The target, a DUF1905 domain-containing protein: MEHIFTAKIERFEMQGGWHYVLVPIELSKPLEYLAINFGFIAVNAKIGSSSWETSLLPKGDGRHFIALPAKIRSKEKLSRGTEIEVSFETRTGKKK

The starting antibody Fv: VH: EVTLKESGPALVKPTQTLTLTCTFSGFSFNDRGAYIGWIRQPPGKALEWLANIRAFDRKSYNPSLKNRLTISKDTSKNQVVLTMTNMDPVDTATYYCARGTALGIEVWGQGTMVTVSS VL: DIQMTQSPSSLSASVGDRVTITCLASEDIFFYLAWYQQKPGKAPKLLIYAADKLHSGVPSRFSGSGSGTDYTLTISSLQPEDFATYYCQQGFGKAATFGGGTKVEIK

Modelled complex:
């Protein structure tokens, strides 16, 4: 099942902080039963023409985020503050 | 306030199965990635993670000990139980119950010393 | 498995010294790294979570830094009560992995 949302690109304030988008709680909370390891939810993410394997990453407060690798940001011309449409599908290990 | 207390035998003979119980309060399993887990520490040595259990009976095990470990929970009794089969003297350690997330382990029990000896 | 290499294994320092302990991860662990203090006969106690966040009640002389694979715990001015063993731990992988520990001796 594909999940779609719009979010503003943010950046963590720490040194070397990641660019990310915060996943709406109404999308991530029903998926928490799929979490593996220490709370990571395996997904395929899509922005524009880019698709990549990643996870919904736990923020520690019950929310999850998707990290935006530099390679994806460069290809899709993404910068902090931009609102973008993000879609993802859970991988659940062998799910396609 | 979360509290955790370990209970179980202080002495186990080689080849026996160890059963440890963690009784907790102030914590309920939920969908926020929090877990209750077990860590051990042999005398004078480093900490070693053993297993975690989370909401929806999601379990994670140390790969090197996976075949020997089983973790379970009984929420009606506020307990998490660890079993470890085929105990050996090298498994002598203090065993800790702990509560944490991917970000860190926030609450530790006082630990229970388990000696494996004939 | 993500391996954590912690150094040094022990050090001696005087009260007031700046102390630095490092952990190297075998792969990127993002910010899923914690630091613990353990005194003899006691359970470990969380100092730093999420690589650089100070846990409640921990003195401000403790700080964490780093990213990717390289992480550092710093004690800006060592106090007598800081005699302990310190551990790092990653929470990103399949297994939580602890560093080997650093024993800090005063004097």
């Amino acid at each position: 099942m594909e999940h779609i949302f719009t979010a503003k690109i943010e950046r963590f304030e720490m040194q070397g902080g990641w660019h990310y988008v915060l996943v709406p709680i109404e999308l991530s909370k029903p998926l928490e039963y799929l979490a593996i390891n220490f709370g990571f939810i395996a997904v395929n993410a899509k922005i524009g023409s880019s698709s990549w394997e990643t996870s919904l990453l736990p923020k520690g407060d019950g929310r999850h985020f998707i990290a935006l690798p530099a390679k994806i940001r460069s290809k899709e011309k993404l910068s902090r503050g931009t609102e973008i449409e993000v879609s993802f599908e859970t991988r659940t290990g062998k799910k396609k | 306030e979360v509290t955790l207390k370990e209970s179980g035998p202080a002495l186990v003979k080689p080849t026996q199965t160890l059963t440890l119980t963690c009784t907790f309060s102030g914590f309920s399993f939920n969908d926020r990635g929090a877990y209750i887990g077990w860590i051990r520490q042999p005398p004078g040595k480093a900490l070693e993670w053993l297993a975690n259990i989370r909401a929806f009976d999601r379990k994670s095990y140390n790969p090197s000990l996976k075949n020997r470990l089983t973790i379970s929970k009984d929420t009606s009794k506020n307990q998490v139980v660890l079993t470890m089969t085929n105990m050996d003297p090298v498994d002598t350690a203090t065993y800790y119950c702990a509560r944490g997330t991917a970000l860190g382990i926030e609450v530790w029990g006082q630990g229970t010393m388990v000696t494996v000896s004939s | 498995d993500i391996q954590m290499t912690q150094s040094p294994s022990s050090l001696s320092a005087s009260v007031g010294d700046r102390v630095t302990i490092t952990c190297l991860a075998s792969e990127d662990i993002f910010f899923y790294l914690a630091w613990y203090q353990q005194k003899p006969g006691k359970a470990p106690k969380l100092l730093i979570y999420a690589a650089d966040k100070l846990h409640s009640g921990v003195p401000s002389r403790f700080s964490g830094s780093g990213s990717g694979t390289d992480y550092t715990l710093t004690i800006s001015s060592l106090q007598p009560e800081d005699f302990a063993t310190y551990y790092c731990q990653q929470g990103f992988g399949k297994a939580a992995t602890f560093g080997g520990g650093t024993k800090v001796e005063i004097k």

The site is built mostly from target loops. Target Phe38 lies against both antibody chains, with Phe40 and Pro58 nearby. The light chain covers a hydrophobic patch of Phe12, Met14, Trp18 and Phe65, while the heavy chain reaches the helical Glu32 and Tyr33 and the loop around Gly60. Residues are numbered sequentially along each chain. Every structure and binding effect here is a model prediction, not an experimental finding.

Round 1 makes light-chain Gly91→Ser in CDR-L3, where the glycine only grazes target Phe38 and Phe40. The edit is predicted to boost binding, and this variant becomes the incumbent, the best design so far and the base for further edits. Ser91 rests against Phe38, probably filling a small gap. Elsewhere, light-chain Phe30 picks up target Phe65, and heavy-chain Asn52 leaves Phe38.

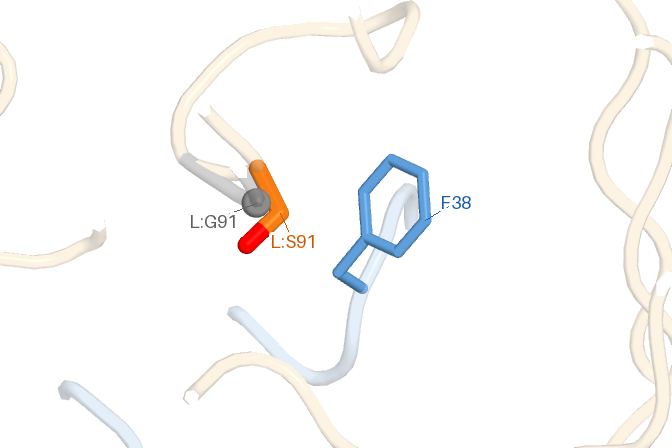
Light-chain Gly91→Ser beside target Phe38, with the old residue gray, the new one orange and the target blue. These views use one predicted model apiece and draw its polar contacts as dashes; the text follows the consensus of the predictions, so the two can differ.

Round 2 combines heavy-chain Tyr35→Trp/Leu103→Ile. The CDR-H1 tyrosine lies against target Phe38, and the CDR-H3 leucine against target Gly60. The pair is predicted to diminish binding and is dropped. Both replacements keep those partners, and heavy-chain Ala102 gains target Pro58, but light-chain Phe30 loses target Leu57 and Ala67. The altered shapes may shift how the Fv sits, though neither edit can be blamed alone.

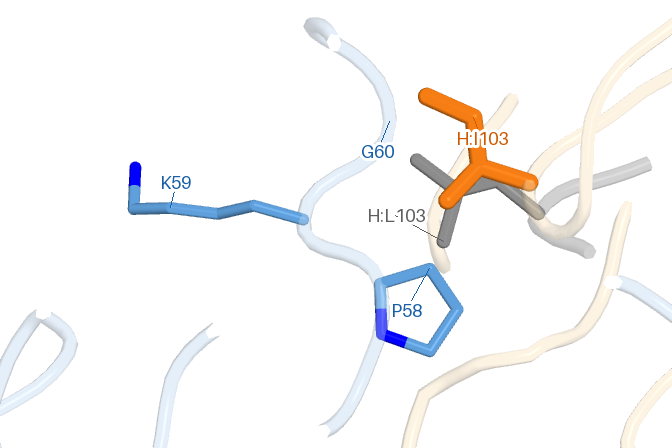
Heavy-chain Leu103→Ile with target Pro58, Lys59 and Gly60.

Round 3 tries heavy-chain Gly33→Arg, at a CDR-H1 position with no consistent target contact. This is predicted to be advantageous and is carried forward. Arg33 takes over target Gly62 from heavy-chain Arg32, while heavy-chain Arg54 gives up its hydrogen bonds to the backbone of target Ala35 and Asn37. A positive charge near target Asp61 plausibly helps pay for the exchange.

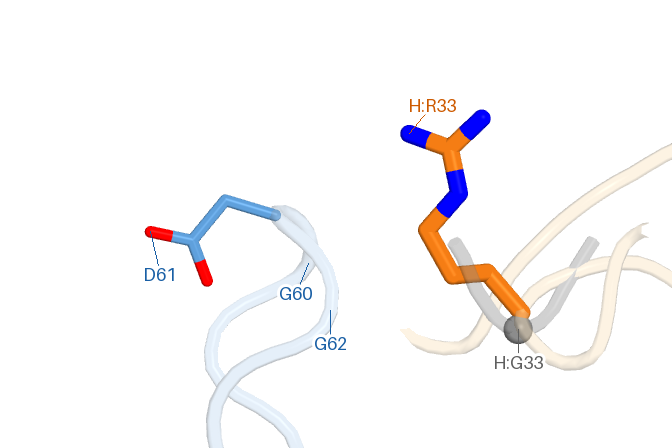
Heavy-chain Gly33→Arg with target Gly60, Asp61 and Gly62.

Round 4 is light-chain Tyr32→Ala in CDR-L1. The tyrosine sits against target Phe40 and Pro58 and hydrogen-bonds to the Pro58 backbone. Its replacement is predicted to be severely damaging, so the incumbent stands. The variant cannot be placed reliably on the target, presumably because a methyl group supplies neither the ring's surface nor its hydrogen-bonding hydroxyl.

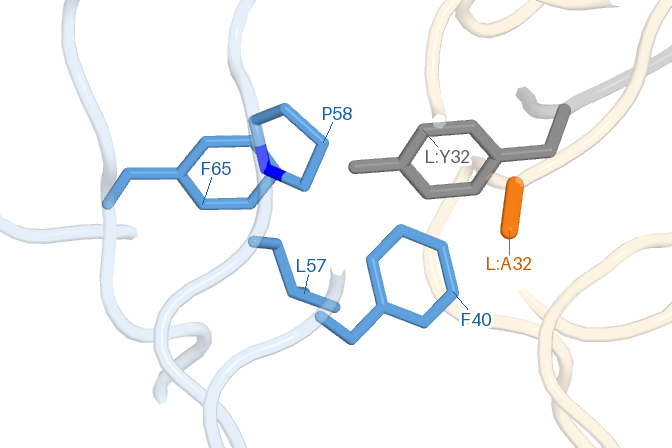
Light-chain Tyr32→Ala with target Phe40, Leu57, Pro58 and Phe65.

In round 5, heavy-chain Ala102→Arg changes a CDR-H3 residue nestled against target Phe38 and Pro58. The edit is predicted to diminish binding sharply and is discarded. No dependable bound arrangement emerges. A long, charged side chain probably finds neither room nor enough water between these nonpolar rings.

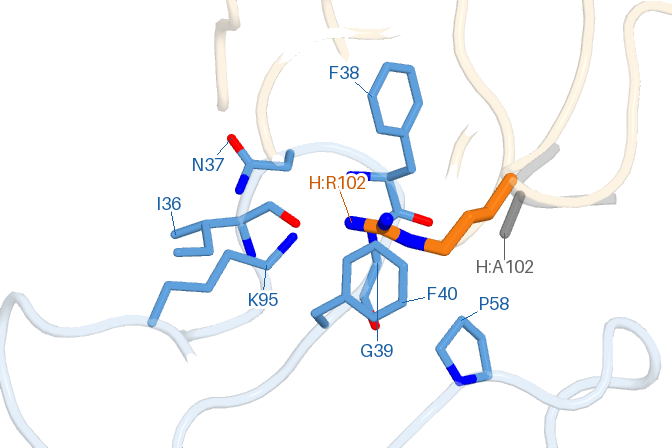
Heavy-chain Ala102→Arg laid onto the earlier design's pose, near target Phe38, Phe40 and Pro58.

Round 6 tests heavy-chain Arg32→Lys in CDR-H1, where the arginine leans on target Glu32 and forms a salt bridge with it. The swap is predicted to be tolerated, with no real gain, and arginine stays. Lysine keeps the contact without the salt bridge, so a nearby positive charge may suffice.

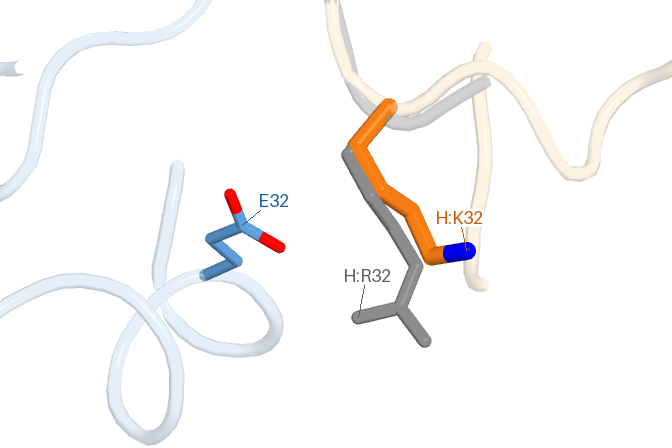
Heavy-chain Arg32→Lys beside target Glu32.

Round 7 pairs heavy-chain Arg54→Ser/light-chain Ala95→Ile. The CDR-H2 arginine now only skims target Ala35 and Asn37 through Gly39, and the CDR-L3 alanine brushes target Phe38. Predicted binding is essentially unchanged, and neither edit is kept. Ser54 has no steady partner and Ile95 remains at the fringe of Phe38, while the backbones of light-chain Gly93 and Lys94 gain hydrogen bonds to target Asn37. Both positions may be peripheral, or small effects may cancel.

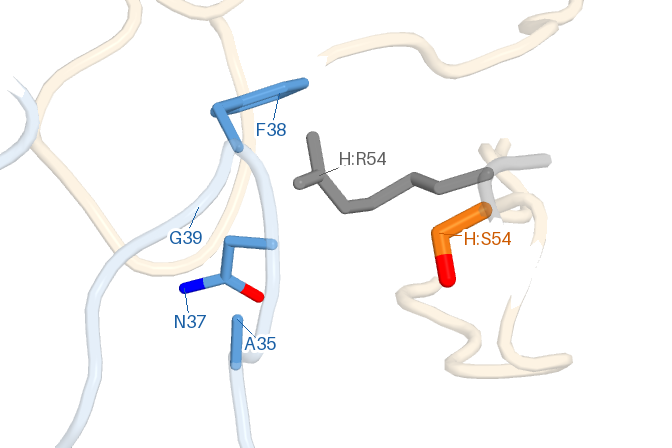
Heavy-chain Arg54→Ser with target Ala35, Asn37, Phe38 and Gly39.

Round 8 introduces light-chain Ala51→Phe in CDR-L2, where the alanine makes no lasting contact with the target. The edit is predicted to be neutral, leaving the incumbent in place. The ring reaches target Met14, but light-chain Lys94 comes away from target Asn37. An added hydrophobic contact need not bring a net benefit.

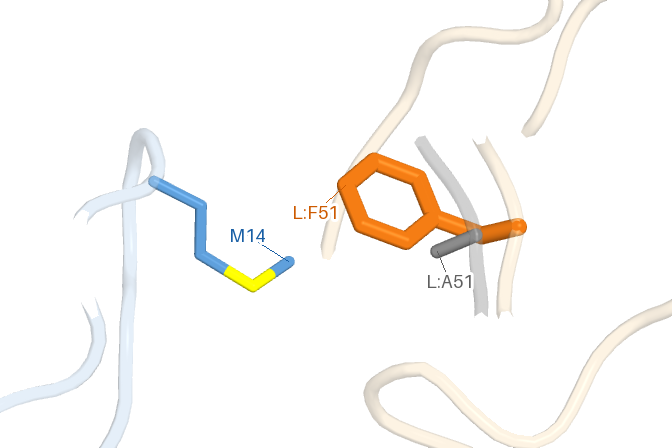
Light-chain Ala51→Phe beside target Met14.

Round 9 makes light-chain Phe30→Trp/Lys94→Leu. The CDR-L1 phenylalanine touches target Trp18, Leu57 and Ala67, and the CDR-L3 lysine lies along target Asn37. Together the edits are predicted to be damaging, and both are set aside. Trp30 keeps Trp18 and Ala67 but trades Leu57 for Phe65, while Leu94 hardly reaches Asn37. The indole may be too bulky, or leucine a poor partner for a polar amide; this round cannot separate the two.

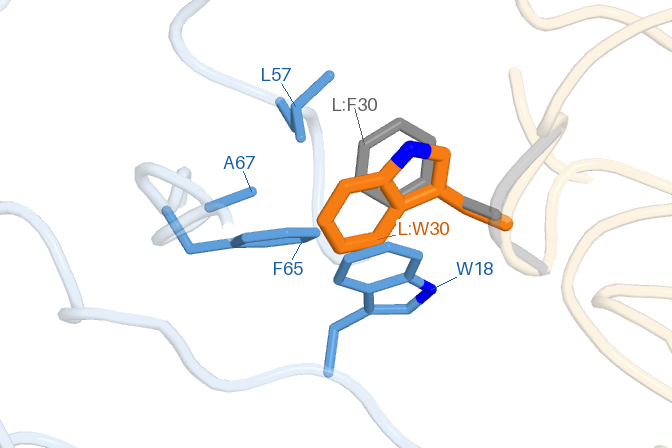
Light-chain Phe30→Trp with target Trp18, Leu57, Phe65 and Ala67.

Round 10 joins heavy-chain Ala102→Trp/light-chain Ser91→Gly. Both outgoing residues contact target Phe38, and the alanine also meets target Pro58. The combination is predicted to diminish binding greatly and is rejected. There is no reliable complex to inspect. Since the starting design accommodates Gly91, crowding by the tryptophan is the likelier main cause, with loss of the serine perhaps adding to it.

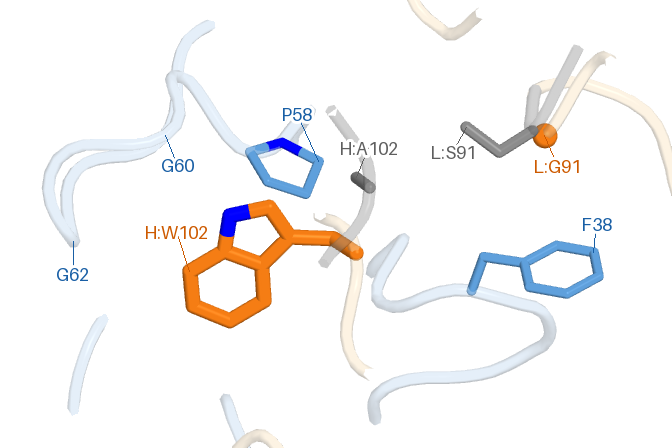
Heavy-chain Ala102→Trp/light-chain Ser91→Gly with target Phe38, Pro58, Gly60 and Gly62.

In round 11, light-chain Asp52→Gly removes a CDR-L2 side chain in glancing contact with target Met14. This is predicted to be damaging, so aspartate remains. Gly52 has no stable contact, and light-chain Phe31 leaves target Phe12 and Phe65 for Gly17. The aspartate may matter mainly by holding that neighboring ring in position.

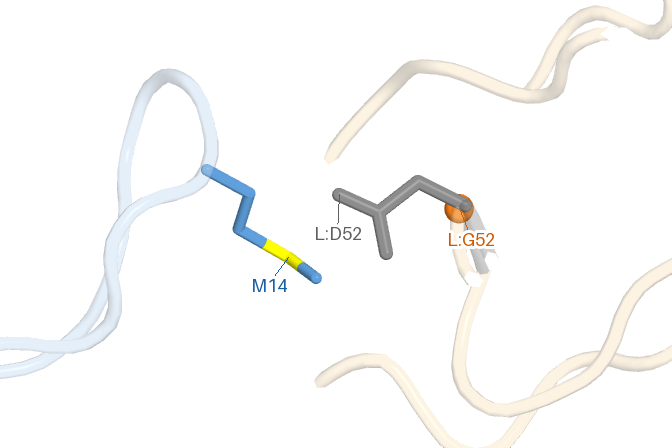
Light-chain Asp52→Gly beside target Met14.

Round 12 tries light-chain Ser91→Ile, replacing the serine that rests on target Phe38. The edit is predicted to diminish binding and is not retained. Isoleucine still meets Phe38, but light-chain Phe31 again exchanges target Phe12 and Phe65 for Gly17, while light-chain Tyr32 and Ser67 gain target Leu57 and Gly16, respectively. Position 91 seems to have room for a little more than glycine, whereas a branched side chain may nudge the light chain off its aromatic partners.

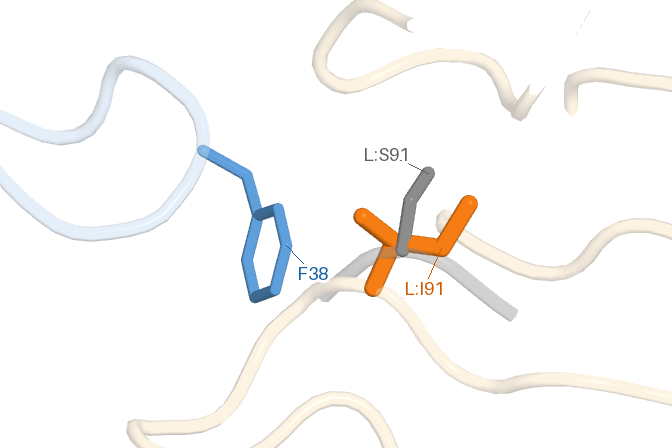
Light-chain Ser91→Ile beside target Phe38.

Round 13 changes adjacent CDR-L1 residues, light-chain Phe31→Arg/Tyr32→Asp. The phenylalanine covers target Phe12, Met14 and Phe65; the tyrosine contacts target Phe40 and Pro58 and hydrogen-bonds to the latter's backbone. The pair is predicted to be highly damaging, and the incumbent holds. The model finds no convincing way to seat this variant. Putting charges against a nonpolar surface is probably costly, although the share due to Arg31 is unknown.

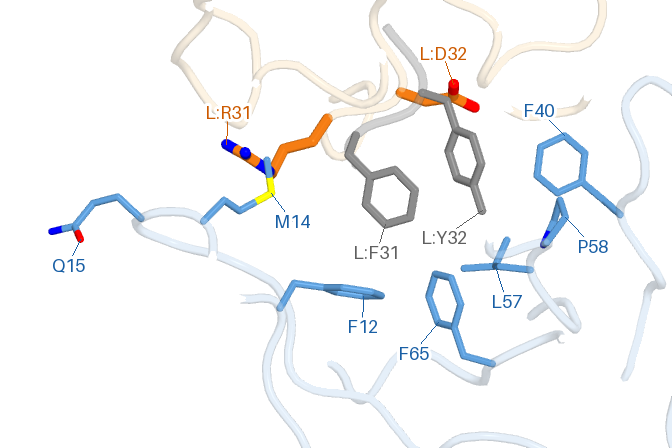
Light-chain Phe31→Arg/Tyr32→Asp laid onto the earlier design's pose, near target Phe12, Met14, Phe40, Pro58 and Phe65.

Round 14 combines heavy-chain Arg58→Ala/light-chain Asp28→Thr. The CDR-H2 arginine hydrogen-bonds to the backbone of target Tyr33 and Ala35, and the CDR-L1 aspartate lies against target Trp18. These edits are predicted to boost binding, and both enter the incumbent. Ala58 only brushes Ala35, and Thr28 only brushes Trp18, so the contacts do not explain the gain. Removing a charge from the interface might lower the cost of shedding water.

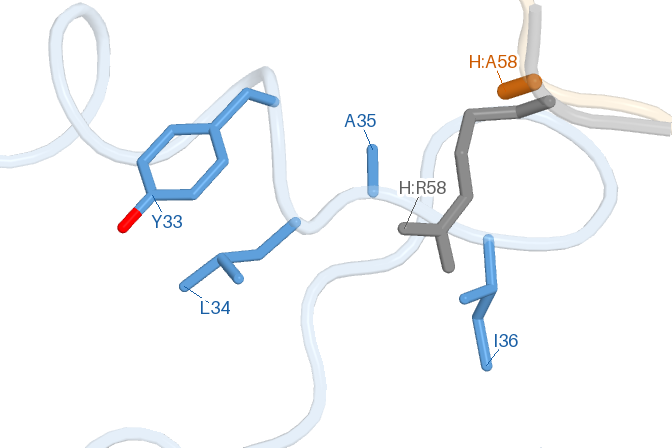
Heavy-chain Arg58→Ala with target Tyr33, Leu34, Ala35 and Ile36.

Round 15 makes light-chain Phe30→Ile, replacing the ring that spans target Trp18, Leu57 and Ala67. Predicted to be advantageous, the edit is kept. Ile30 retains Trp18 alone, while light-chain Tyr32 and Phe92 now reach Leu57. A smaller hydrophobic residue may let its neighbors settle closer, which would also fit the poorer showing of the pair containing Trp30.

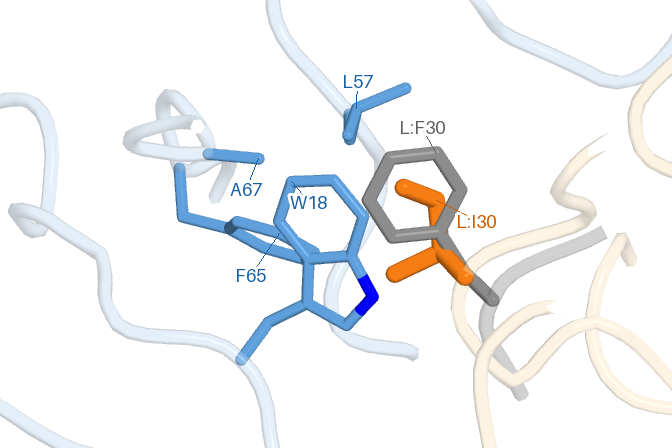
Light-chain Phe30→Ile with target Trp18, Leu57, Phe65 and Ala67.

In round 16, heavy-chain Ala58→Arg puts arginine back where alanine lightly touches target Ala35. The reversal is predicted to be neutral, and alanine stays. Arg58 regains the hydrogen bond to the backbone of target Tyr33 without evident benefit. That indifference suggests light-chain Asp28→Thr supplies the gain in round 14, though the background now also includes light-chain Ile30.

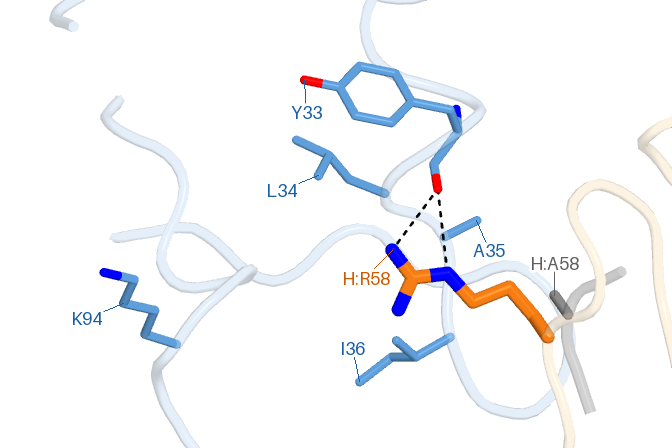
Heavy-chain Ala58→Arg with target Tyr33, Leu34, Ala35 and Ile36.

Round 17 tests heavy-chain Phe56→Trp in CDR-H2, where the ring lies on target Glu32 and Tyr33. The larger ring is predicted to be tolerated without improving binding, and it is not adopted. Trp56 keeps both partners, while heavy-chain Arg32 comes near the like charge of target Lys29. This helical surface appears to accept either aromatic.

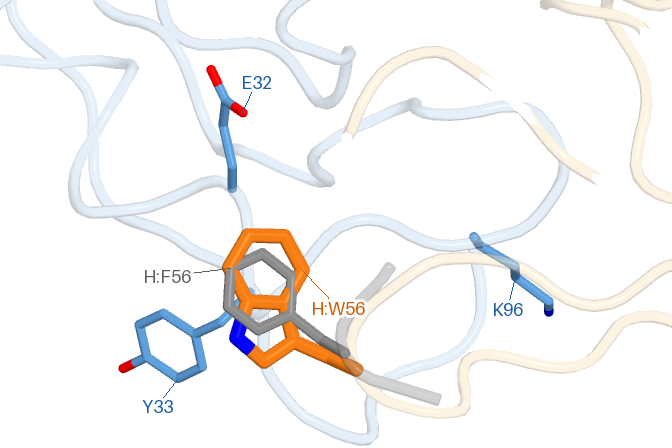
Heavy-chain Phe56→Trp with target Glu32, Tyr33 and Lys96.

The best design overall is the incumbent from round 15, carrying heavy-chain Gly33→Arg/Arg58→Ala and light-chain Asp28→Thr/Phe30→Ile/Gly91→Ser. It is predicted to bind far better than the start, with a confidently modelled interface.

Its sequence: VH: EVTLKESGPALVKPTQTLTLTCTFSGFSFNDRRAYIGWIRQPPGKALEWLANIRAFDAKSYNPSLKNRLTISKDTSKNQVVLTMTNMDPVDTATYYCARGTALGIEVWGQGTMVTVSS VL: DIQMTQSPSSLSASVGDRVTITCLASETIIFYLAWYQQKPGKAPKLLIYAADKLHSGVPSRFSGSGSGTDYTLTISSLQPEDFATYYCQQSFGKAATFGGGTKVEIK

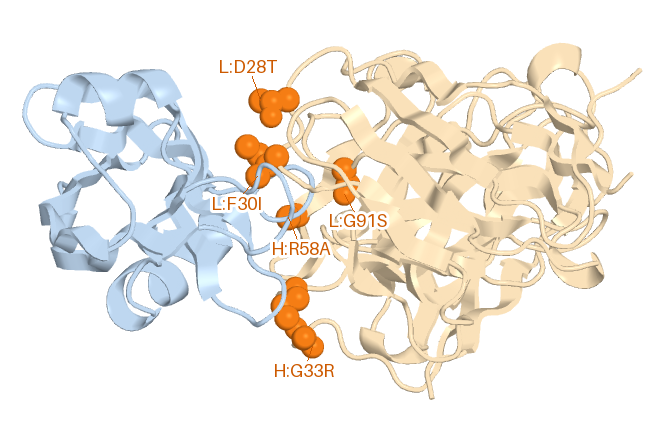
The whole final complex, with the target pale blue, the binder pale orange and side chains that differ from the start as orange spheres.

The predictions favor a binder that encloses target Phe38 without crowding it. Heavy-chain Tyr35 and Trp49 provide aromatic walls, and heavy-chain Ala102 and light-chain Ser91 and Ala96 provide small side chains close in. Serine is preferred to glycine or isoleucine at light-chain 91, and both variants with a large residue at heavy-chain 102 fare very poorly.

Across the adjoining hydrophobic surface, they favor light-chain Tyr32 on target Phe40, Leu57 and Pro58, with its backbone hydrogen bond intact. Light-chain Phe31 is best left on target Phe12, Met14 and Phe65, apparently supported by light-chain Asp52. Target Trp18 is best served by a compact hydrophobic residue at light-chain 30 and probably a neutral one at 28.

At the polar rim, the predictions favor heavy-chain Arg33 against target Asp61 and Gly62, and accept arginine or lysine at heavy-chain 32 opposite target Glu32. Heavy-chain 54, 56 and 58 appear more permissive. The things to avoid are bulk beside target Phe38, charges in place of the light-chain aromatics, and edits that gain a local contact while pulling neighboring rings off the target.